An antibody Fv against endoribonuclease YbeY

The surface that this antibody covers on bacterial endoribonuclease YbeY is made of beta strands, a loop between them and parts of neighbouring helices. It offers nonpolar side chains, charged groups and accessible backbone.

Target sequence: MNSETFTITNKTKGALPSVPFAKIKDIAMGKGYSLSLVFIGERRSKKLNGSYRNKNKSTNVLSFTLDKKNGEIFITPAVVKKQTKKFGRNFQNLVAFLFIHGLMHLKGMDHGSTMERAEQKLRKQFGI

Starting Fv: VH: QVQLVQSGAEVKKPGSSVKVSCKASGGNFIISSISWVRQAPGQGLEYLGYILLLLDKTRYNQKFKGRVTITADKSTSTAYMELSSLRSEDTAVYYCARGELENGMGDYAAYWGQGTMVTVSS VL: DVVMTQSPLSLPVTLGQPASISCRSSQSLNHNETDSLLYWFQQRPGQSPRRLIYKASNLDSGVPDRFSGSGSGTDFTLKISRVEAEDVGVYYCMQSTSLPFTFGQGTKLEIK

Here is the predicted structure of the unmutated complex.
């Protein structure tokens, strides 16, 4: 779904899960926050993670803040699929879980009890 | 030792276009933001827009709607700014300025090019 | 657009004395609890701008430690603890919370 303040771009060959991304984004960040969600393959994930974090490996989710009201989230479905057992979640649920995690990082939250409570509250609201 | 070298001064007639280049060296061009900023003679600084290379994202000051185009060529580490439908009030020094993404946050205008004087006169 | 207002616009200072430049924004520049998206630049006569401070208080590499930045919300200050001859120029603040990114009018620092 694409709008003035939310876009989804799929740069992979696979179909994406049916997750209410736009509704989750609006509740978490507000309707006025501009978010771009991009699904990428492992090669691009490895390149982004290497260039940005100096880690030569792919990763499940990356978040970038452009300014106060603009951000980007990259999710790598191939990595997410490999991690379903580890997280105890099916693919659709894990994508939603990681998307919410990425949104909390865009809000400027670091790992800790405050971020964990905010994530849990939002996940509960959407059954995730 | 980040360096930004811009193309030379230009004299243009009203209604024409100008394209200024900005060649980057040093640092990691791929994680860079390249901003374009202008300064009319004796005046302050005015922001035109930027490109974030890692994200392939370009954003513009809406004051210049449809007249400014910012691009980059990653293979030559060169950014470009094209301003069309030139007017006398577009006479200014045009700067490119480089920042880098850090900790998932955009950073802007840490290093500046030498500037390119664009003179628009009939 | 976010309006950035600097004061003073002209700042004559005696060598070795402190200098202080104020920047006020029409909207809060706070991004989160710790980061304000406010930058300070120096433009020496005949030169391109040079960034001094990023995110309100962080000194860029190679910038002398006599420069410091402070403030949050809508009020920001650039301080020079002991002005040197090389500090002559125009100082600008800039916000990066929303496009267009906007600069203050500039403060011209001169040695009297």
């Amino acid at each position: 779904m694409n709008s003035e303040t939310f876009t989804i771009t799929n740069k992979t060959k696979g179909a994406l899960p049916s997750v209410p991304f736009a509704k989750i984004k609006d509740i978490a960040m507000g309707k006025g926050y501009s978010l771009s969600l991009v699904f990428i393959g492992e090669r691009r994930s490895k390149k982004l993670n290497g260039s940005y974090r100096n880690k030569n490996k792919s990763t499940n989710v990356l978040s970038f803040t452009l300014d106060k009201k603009n951000g980007e989230i990259f999710i790598t479905p191939a990595v997410v699929k490999k991690q379903t057992k580890k997280f105890g979640r099916n693919f659709q649920n894990l994508v939603a879980f990681l998307f919410i995690h990425g949104l909390m990082h865009l809000k400027g939250m670091d790992h800790g009890s405050t971020m964990e409570r905010a994530e849990q509250k939002l996940r509960k609201q959407f059954g995730i | 030792q980040v360096q930004l070298v811009q193309s030379g001064a230009e004299v243009k007639k009203p209604g024409s276009s100008v394209k200024v280049s900005c060649k980057a060296s040093g640092g990691n061009f791929i994680i860079s933001s390249i901003s374009w900023v202008r300064q009319a003679p004796g005046q302050g600084l005015e922001y035109l827009g930027y490109i974030l290379l890692l994200l392939d994202k370009t954003r513009y000051n809406q004051k210049f709607k449809g007249r400014v185009t910012i691009t980059a060529d990653k293979s030559t580490s060169t950014a470009y700014m094209e301003l069309s439908s030139l007017r006398s009030e577009d006479t200014a020094v045009y700067y490119c300025a480089r920042g880098e993404l850090e900790n998932g946050m955009g950073d802007y205008a840490a290093y500046w090019g030498q500037g390119t004087m664009v003179t628009v006169s009939s | 657009d976010v309006v950035m207002t600097q004061s003073p616009l002209s700042l004559p200072v005696t060598l070795g004395q402190p200098a202080s430049i104020s920047c006020r924004s029409s909207q809060s520049l706070n991004h989160n609890e710790t980061d304000s998206l406010l930058y300070w630049f120096q433009q020496r006569p005949g030169q391109s701008p040079r960034r001094l401070i990023y995110k309100a208080s962080n000194l860029d590499s190679g910038v002398p430690d006599r420069f410091s930045g402070s403030g949050s919300g809508t009020d920001f200050t650039l301080k020079i603890s002991r002005v040197e001859a090389e500090d002559v120029g125009v100082y600008y603040c800039m916000q990066s919370t929303s496009l267009p990114f906007t600069f203050g009018q500039g403060t011209k620092l001169e040695i009297k």

Binder residues carry HC for the heavy chain or LC for the light chain, and unprefixed residues belong to the target. Numbering runs sequentially along each chain. All structures and outcomes are computed, and none is measured in a laboratory.

Mutant 1. Relative to the starting design, LC T97Q is predicted to leave complex formation about the same, and it is not kept. Both residues at this CDR-L3 position pack against K68 and share a backbone-to-backbone hydrogen bond with it. Elsewhere, HC R59 gains a hydrogen bond to N70, while the LC S28 backbone loses one to K68.

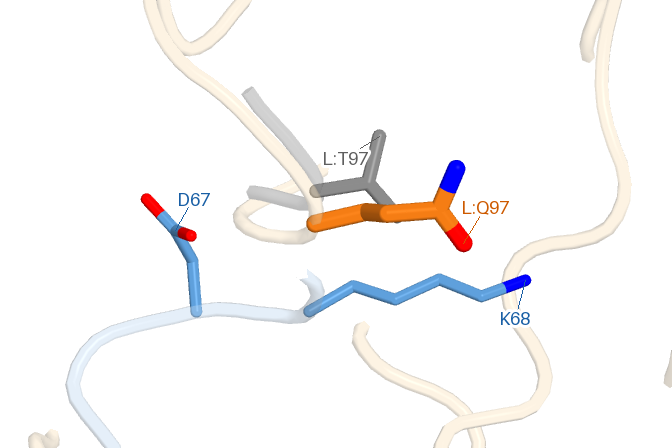
LC T97Q beside D67 and K68, with the old side chain gray, the new one orange and target residues blue. Each close-up shows one of several predicted models, with close polar atoms joined by dashes; only those that persist from model to model count as bonds in the text.

Mutant 2. With HC R59H, the binder is expected to hold the target less firmly. The CDR-H2 arginine forms a salt bridge with D67, which the shorter, mostly uncharged histidine probably cannot reproduce, although the mutant has no reliable pose to confirm this. Arginine stays.

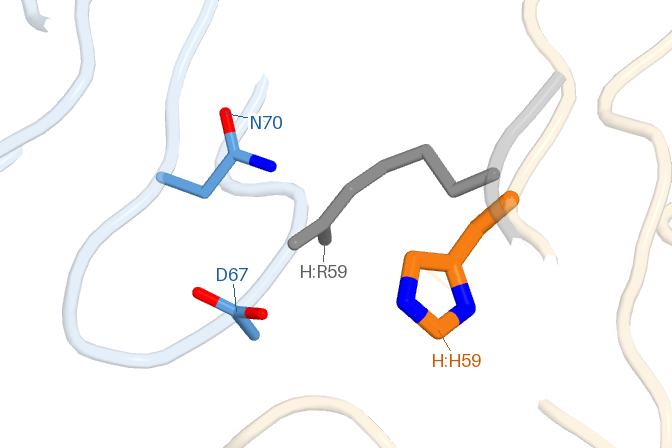
HC R59H with target residues D67 and N70.

Mutant 3. LC T97V leaves the modelled hold much as it was, and threonine stays. Valine keeps both the packing and the backbone bond with K68, though LC S28 again loses its bond. The threonine hydroxyl thus appears dispensable.

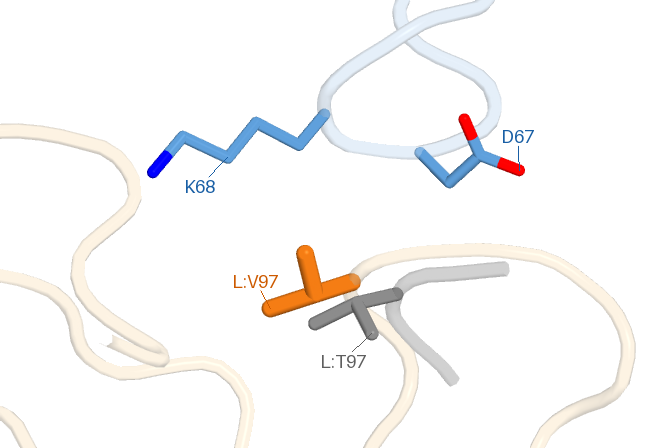
LC T97V next to D67 and K68.

Mutant 4. In the HC N28L mutant, the predicted interaction is weakened, so asparagine remains. This CDR-H1 residue only grazes S51, and the leucine mutant cannot be placed with confidence. The contacts do not explain the loss.

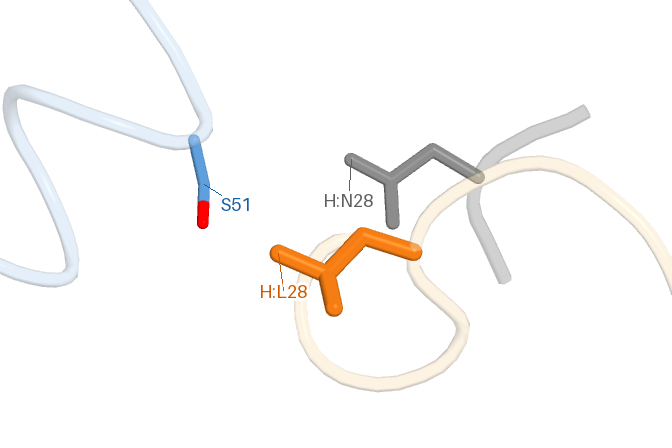
HC N28L near S51, laid onto the earlier design's pose.

Mutant 5. HC L54W is computed to be worse than the best design so far and is dropped. The CDR-H2 leucine nestles against L48, Y52 and F64, where a helix meets a strand. Tryptophan may be too bulky for this nonpolar patch, though its placement is uncertain.

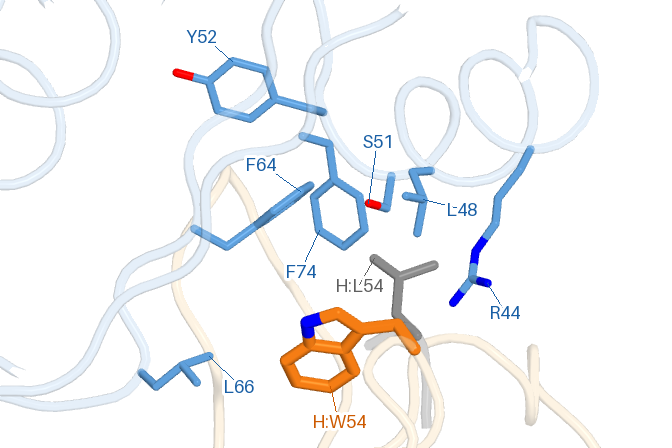
HC L54W among target residues including L48, Y52 and F64.

Mutant 6. Predicted binding by the HC L55R mutant trails far behind that of the best design so far. The CDR-H2 leucine, which is retained, lies against F64, E72 and F74. No dependable pose emerges for arginine, but burying a charge beside the aromatic rings plausibly costs more than pairing with E72 could repay.

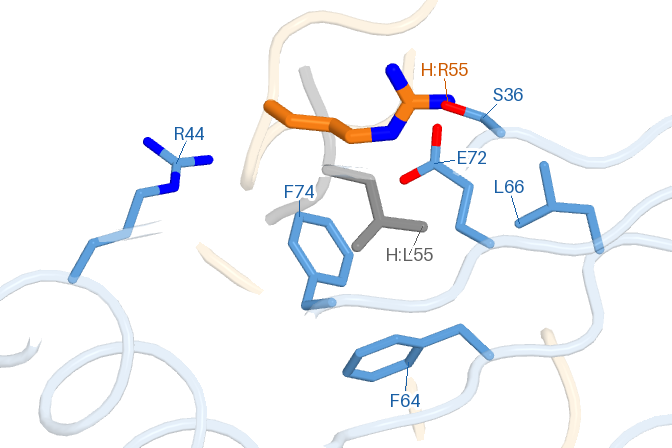
HC L55R overlaid on the earlier design's pose, near F64, E72 and F74.

Mutant 7. Relative to the best design so far, LC H31F is predicted to favor complex formation strongly. The CDR-L1 histidine only brushes T65, K68 and L106, whereas phenylalanine packs against T65, K68, K107 and G108. A larger, nonpolar ring probably fills this site better, since even lysines offer hydrocarbon stems to lean on. The replacement is carried forward.

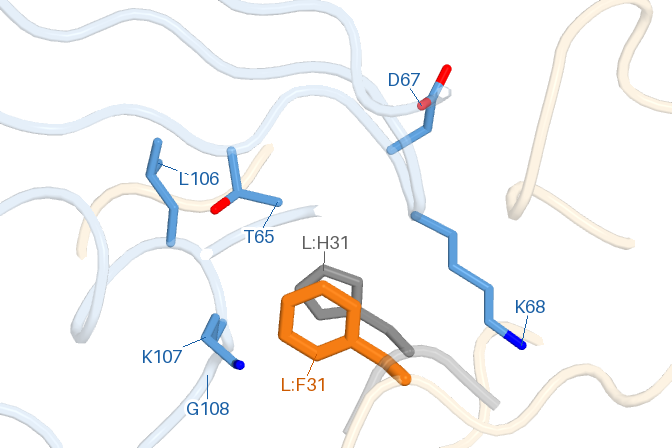
LC H31F with T65, K68, L106, K107 and G108.

Mutant 8. With LC S96F, the binder is expected to hold the target about as firmly as the LC H31F design does, and serine stays. The CDR-L3 serine skims D67, and phenylalanine merely skims D67 and K68, so its bulk adds little contact. HC L55 loses its packing against E72.

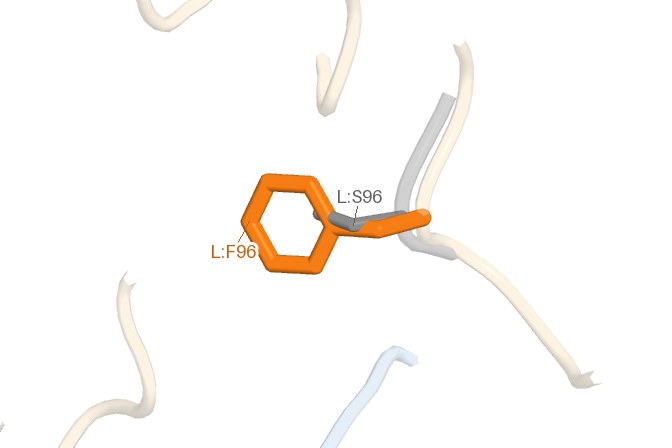
LC S96F, with no target residue close enough to be drawn.

Mutant 9. HC I30H leaves the computed hold essentially unchanged and is not adopted. The CDR-H1 isoleucine has only a glancing contact with S51, and histidine makes no lasting contact at all, which suggests that the position contributes little.

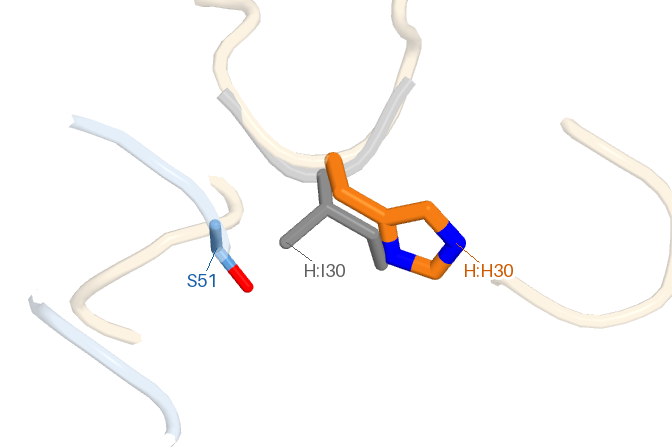
HC I30H beside S51.

Mutant 10. In the HC R59I mutant, the modelled interaction is greatly weakened. Arginine pairs with D67 and, in the best design so far, also rests against N70. Isoleucine has no steady contact with the target, and a gain in packing between HC L52 and L66 does not compensate. Together with the histidine result, this points to a need for arginine's reach and charge, and it stays.

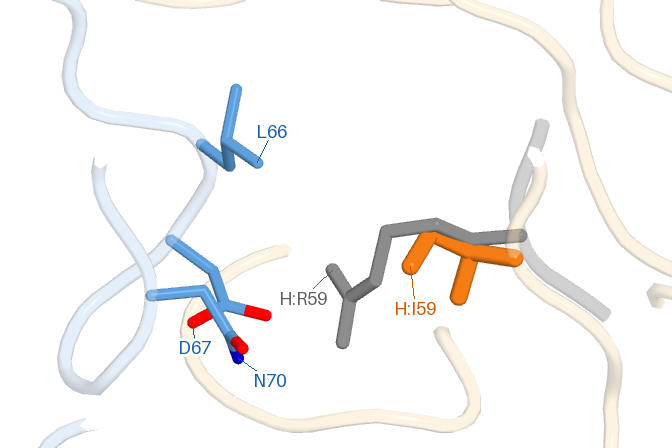
HC R59I with L66, D67 and N70.

Mutant 11. Against the best design so far, HC M105I is predicted to be worse and is set aside. The CDR-H3 methionine packs against T65, which the shorter, branched isoleucine hardly reaches. LC F31 also loses its packing against K68 and K107, so methionine may help to seat that ring.

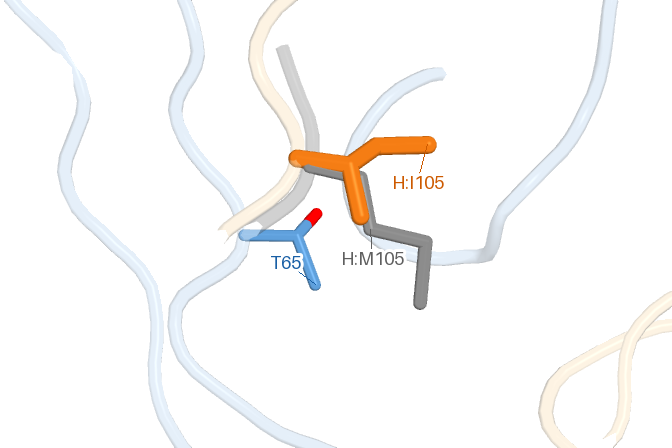
HC M105I next to T65.

Mutant 12. Computed binding by the LC F101R mutant falls far short of the best design so far, so phenylalanine remains. This CDR-L3 residue makes marginal contact, with D67 before and L66 after. LC S28 loses its bond to K68, but that is tolerated in mutants 1 and 3. The target contacts explain little, and the charge may instead disturb packing between the antibody's chains.

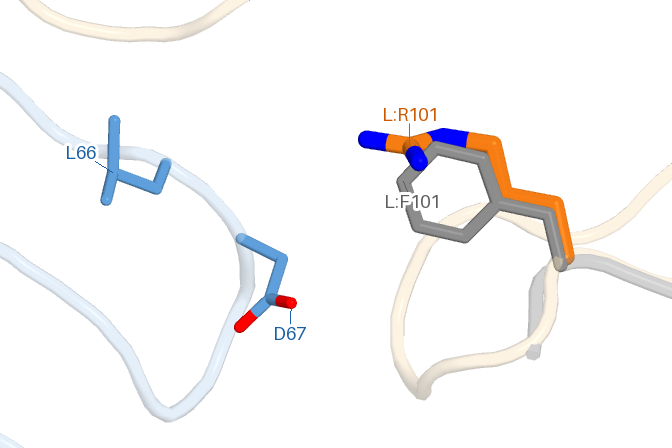
LC F101R near L66 and D67.

Mutant 13. HC L101I seems, in the prediction, to leave complex formation unaffected, and leucine is kept. Either isomer at this CDR-H3 position packs against Y52 and F64, suggesting that nonpolar bulk matters more than branching. HC L52 gains contact with L66 as HC L55 loses contact with E72.

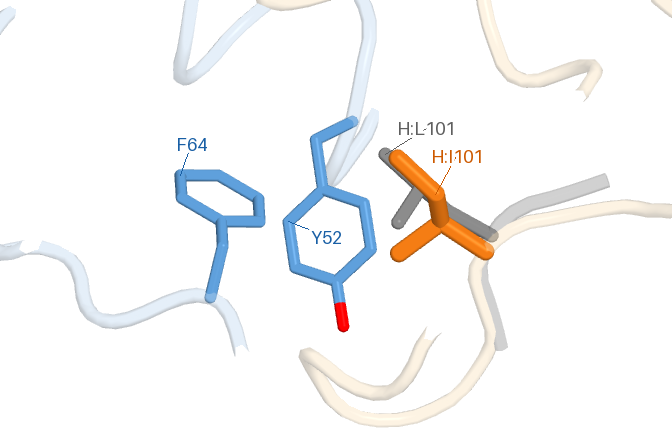
HC L101I with Y52 and F64.

Mutant 14. With HC N103W, the binder is expected to hold the target less firmly, and asparagine stays. The backbone of this CDR-H3 residue bonds to Y52 in both cases. HC L55 loses its packing against E72, but it does so harmlessly in mutants 8 and 13, so the cause is unclear.

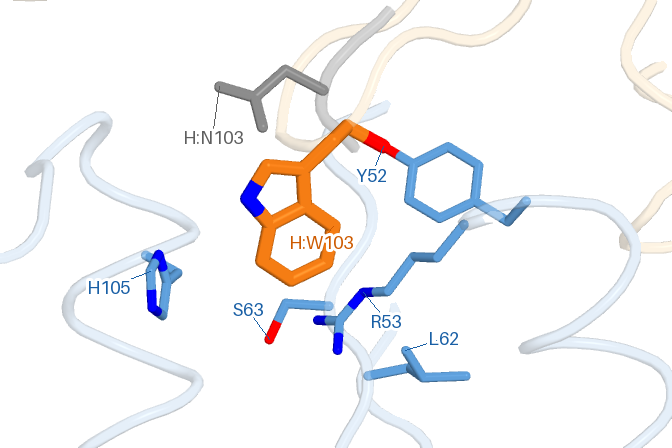
HC N103W among target residues including Y52, R53 and S63.

Mutant 15. HC G104T leaves the predicted hold looser and is not retained. Like the CDR-H3 glycine, threonine bonds through its backbone to Y52 and to the backbone of T65. It adds packing against Y52 and F64 and a hydrogen bond to the S63 backbone, while LC N32 loses its bond to the G108 backbone. The added contacts may come at the price of strain in a loop suited to glycine.

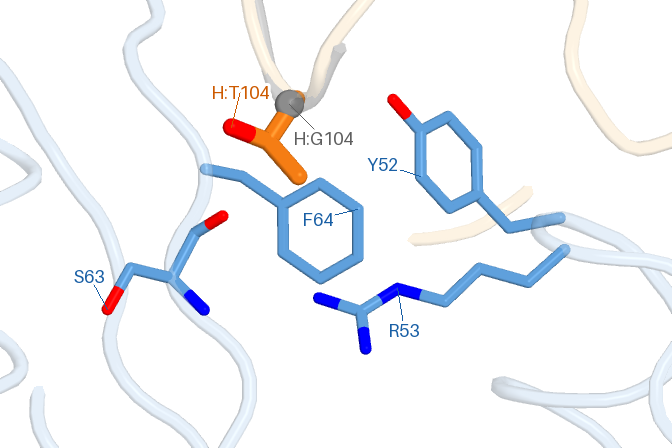
HC G104T with Y52, R53, S63 and F64.

Mutant 16. In the HC G106F mutant, the modelled interaction is strengthened, and the replacement is kept. Both residues at this CDR-H3 position form a backbone-to-backbone bond with T65, and the ring adds no steady target contact. HC L52 gains packing against L66, but that also happens without improvement in mutant 13. The contacts leave the gain unexplained, though phenylalanine might steady the loop.

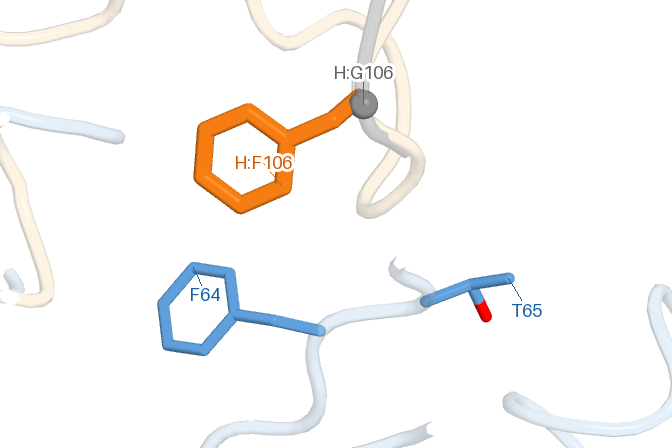
HC G106F beside F64 and T65.

The best design overall combines LC H31F/HC G106F. It is predicted to bind far better than the starting Fv, and its interface is modelled with confidence.

Final Fv: VH: QVQLVQSGAEVKKPGSSVKVSCKASGGNFIISSISWVRQAPGQGLEYLGYILLLLDKTRYNQKFKGRVTITADKSTSTAYMELSSLRSEDTAVYYCARGELENGMFDYAAYWGQGTMVTVSS VL: DVVMTQSPLSLPVTLGQPASISCRSSQSLNFNETDSLLYWFQQRPGQSPRRLIYKASNLDSGVPDRFSGSGSGTDFTLKISRVEAEDVGVYYCMQSTSLPFTFGQGTKLEIK

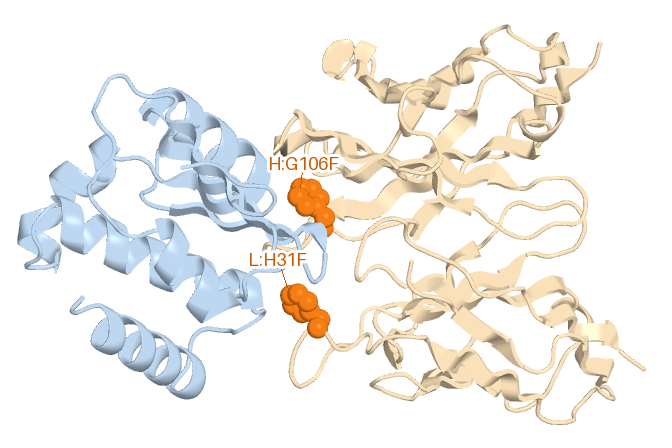
The final complex, with the target pale blue, the binder pale orange and the side chains that differ from the start as orange spheres.

The predictions favor a binder that follows the target's backbone around T65 and covers the nonpolar surface alongside. HC G104 and HC F106 pair with the T65 backbone, HC M105 lies against that residue, and HC Y108 bonds to the backbone of L66. Among the residues compared, glycine is preferred at HC 104, methionine at HC 105 and phenylalanine at HC 106. Medium-sized aliphatic side chains at HC 54, HC 55 and HC 101 suit the patch around F64.

Long, positive side chains at HC 57 and HC 59 meet E72 and D67, respectively. The light chain holds K68 through backbone hydrogen bonds, and a nonpolar aromatic ring at LC 31, reaching K107 and G108, gives the largest predicted gain.

The predictions most strongly disfavor arginine at HC 55 or LC 101 and isoleucine in place of HC R59. They also disfavor histidine at HC 59, tryptophan at HC 54 or HC 103, and leucine at HC 28. LC 96, LC 97 and HC 30 tolerate the replacements tried, but sparse contact with the target does not by itself make a position safe to change.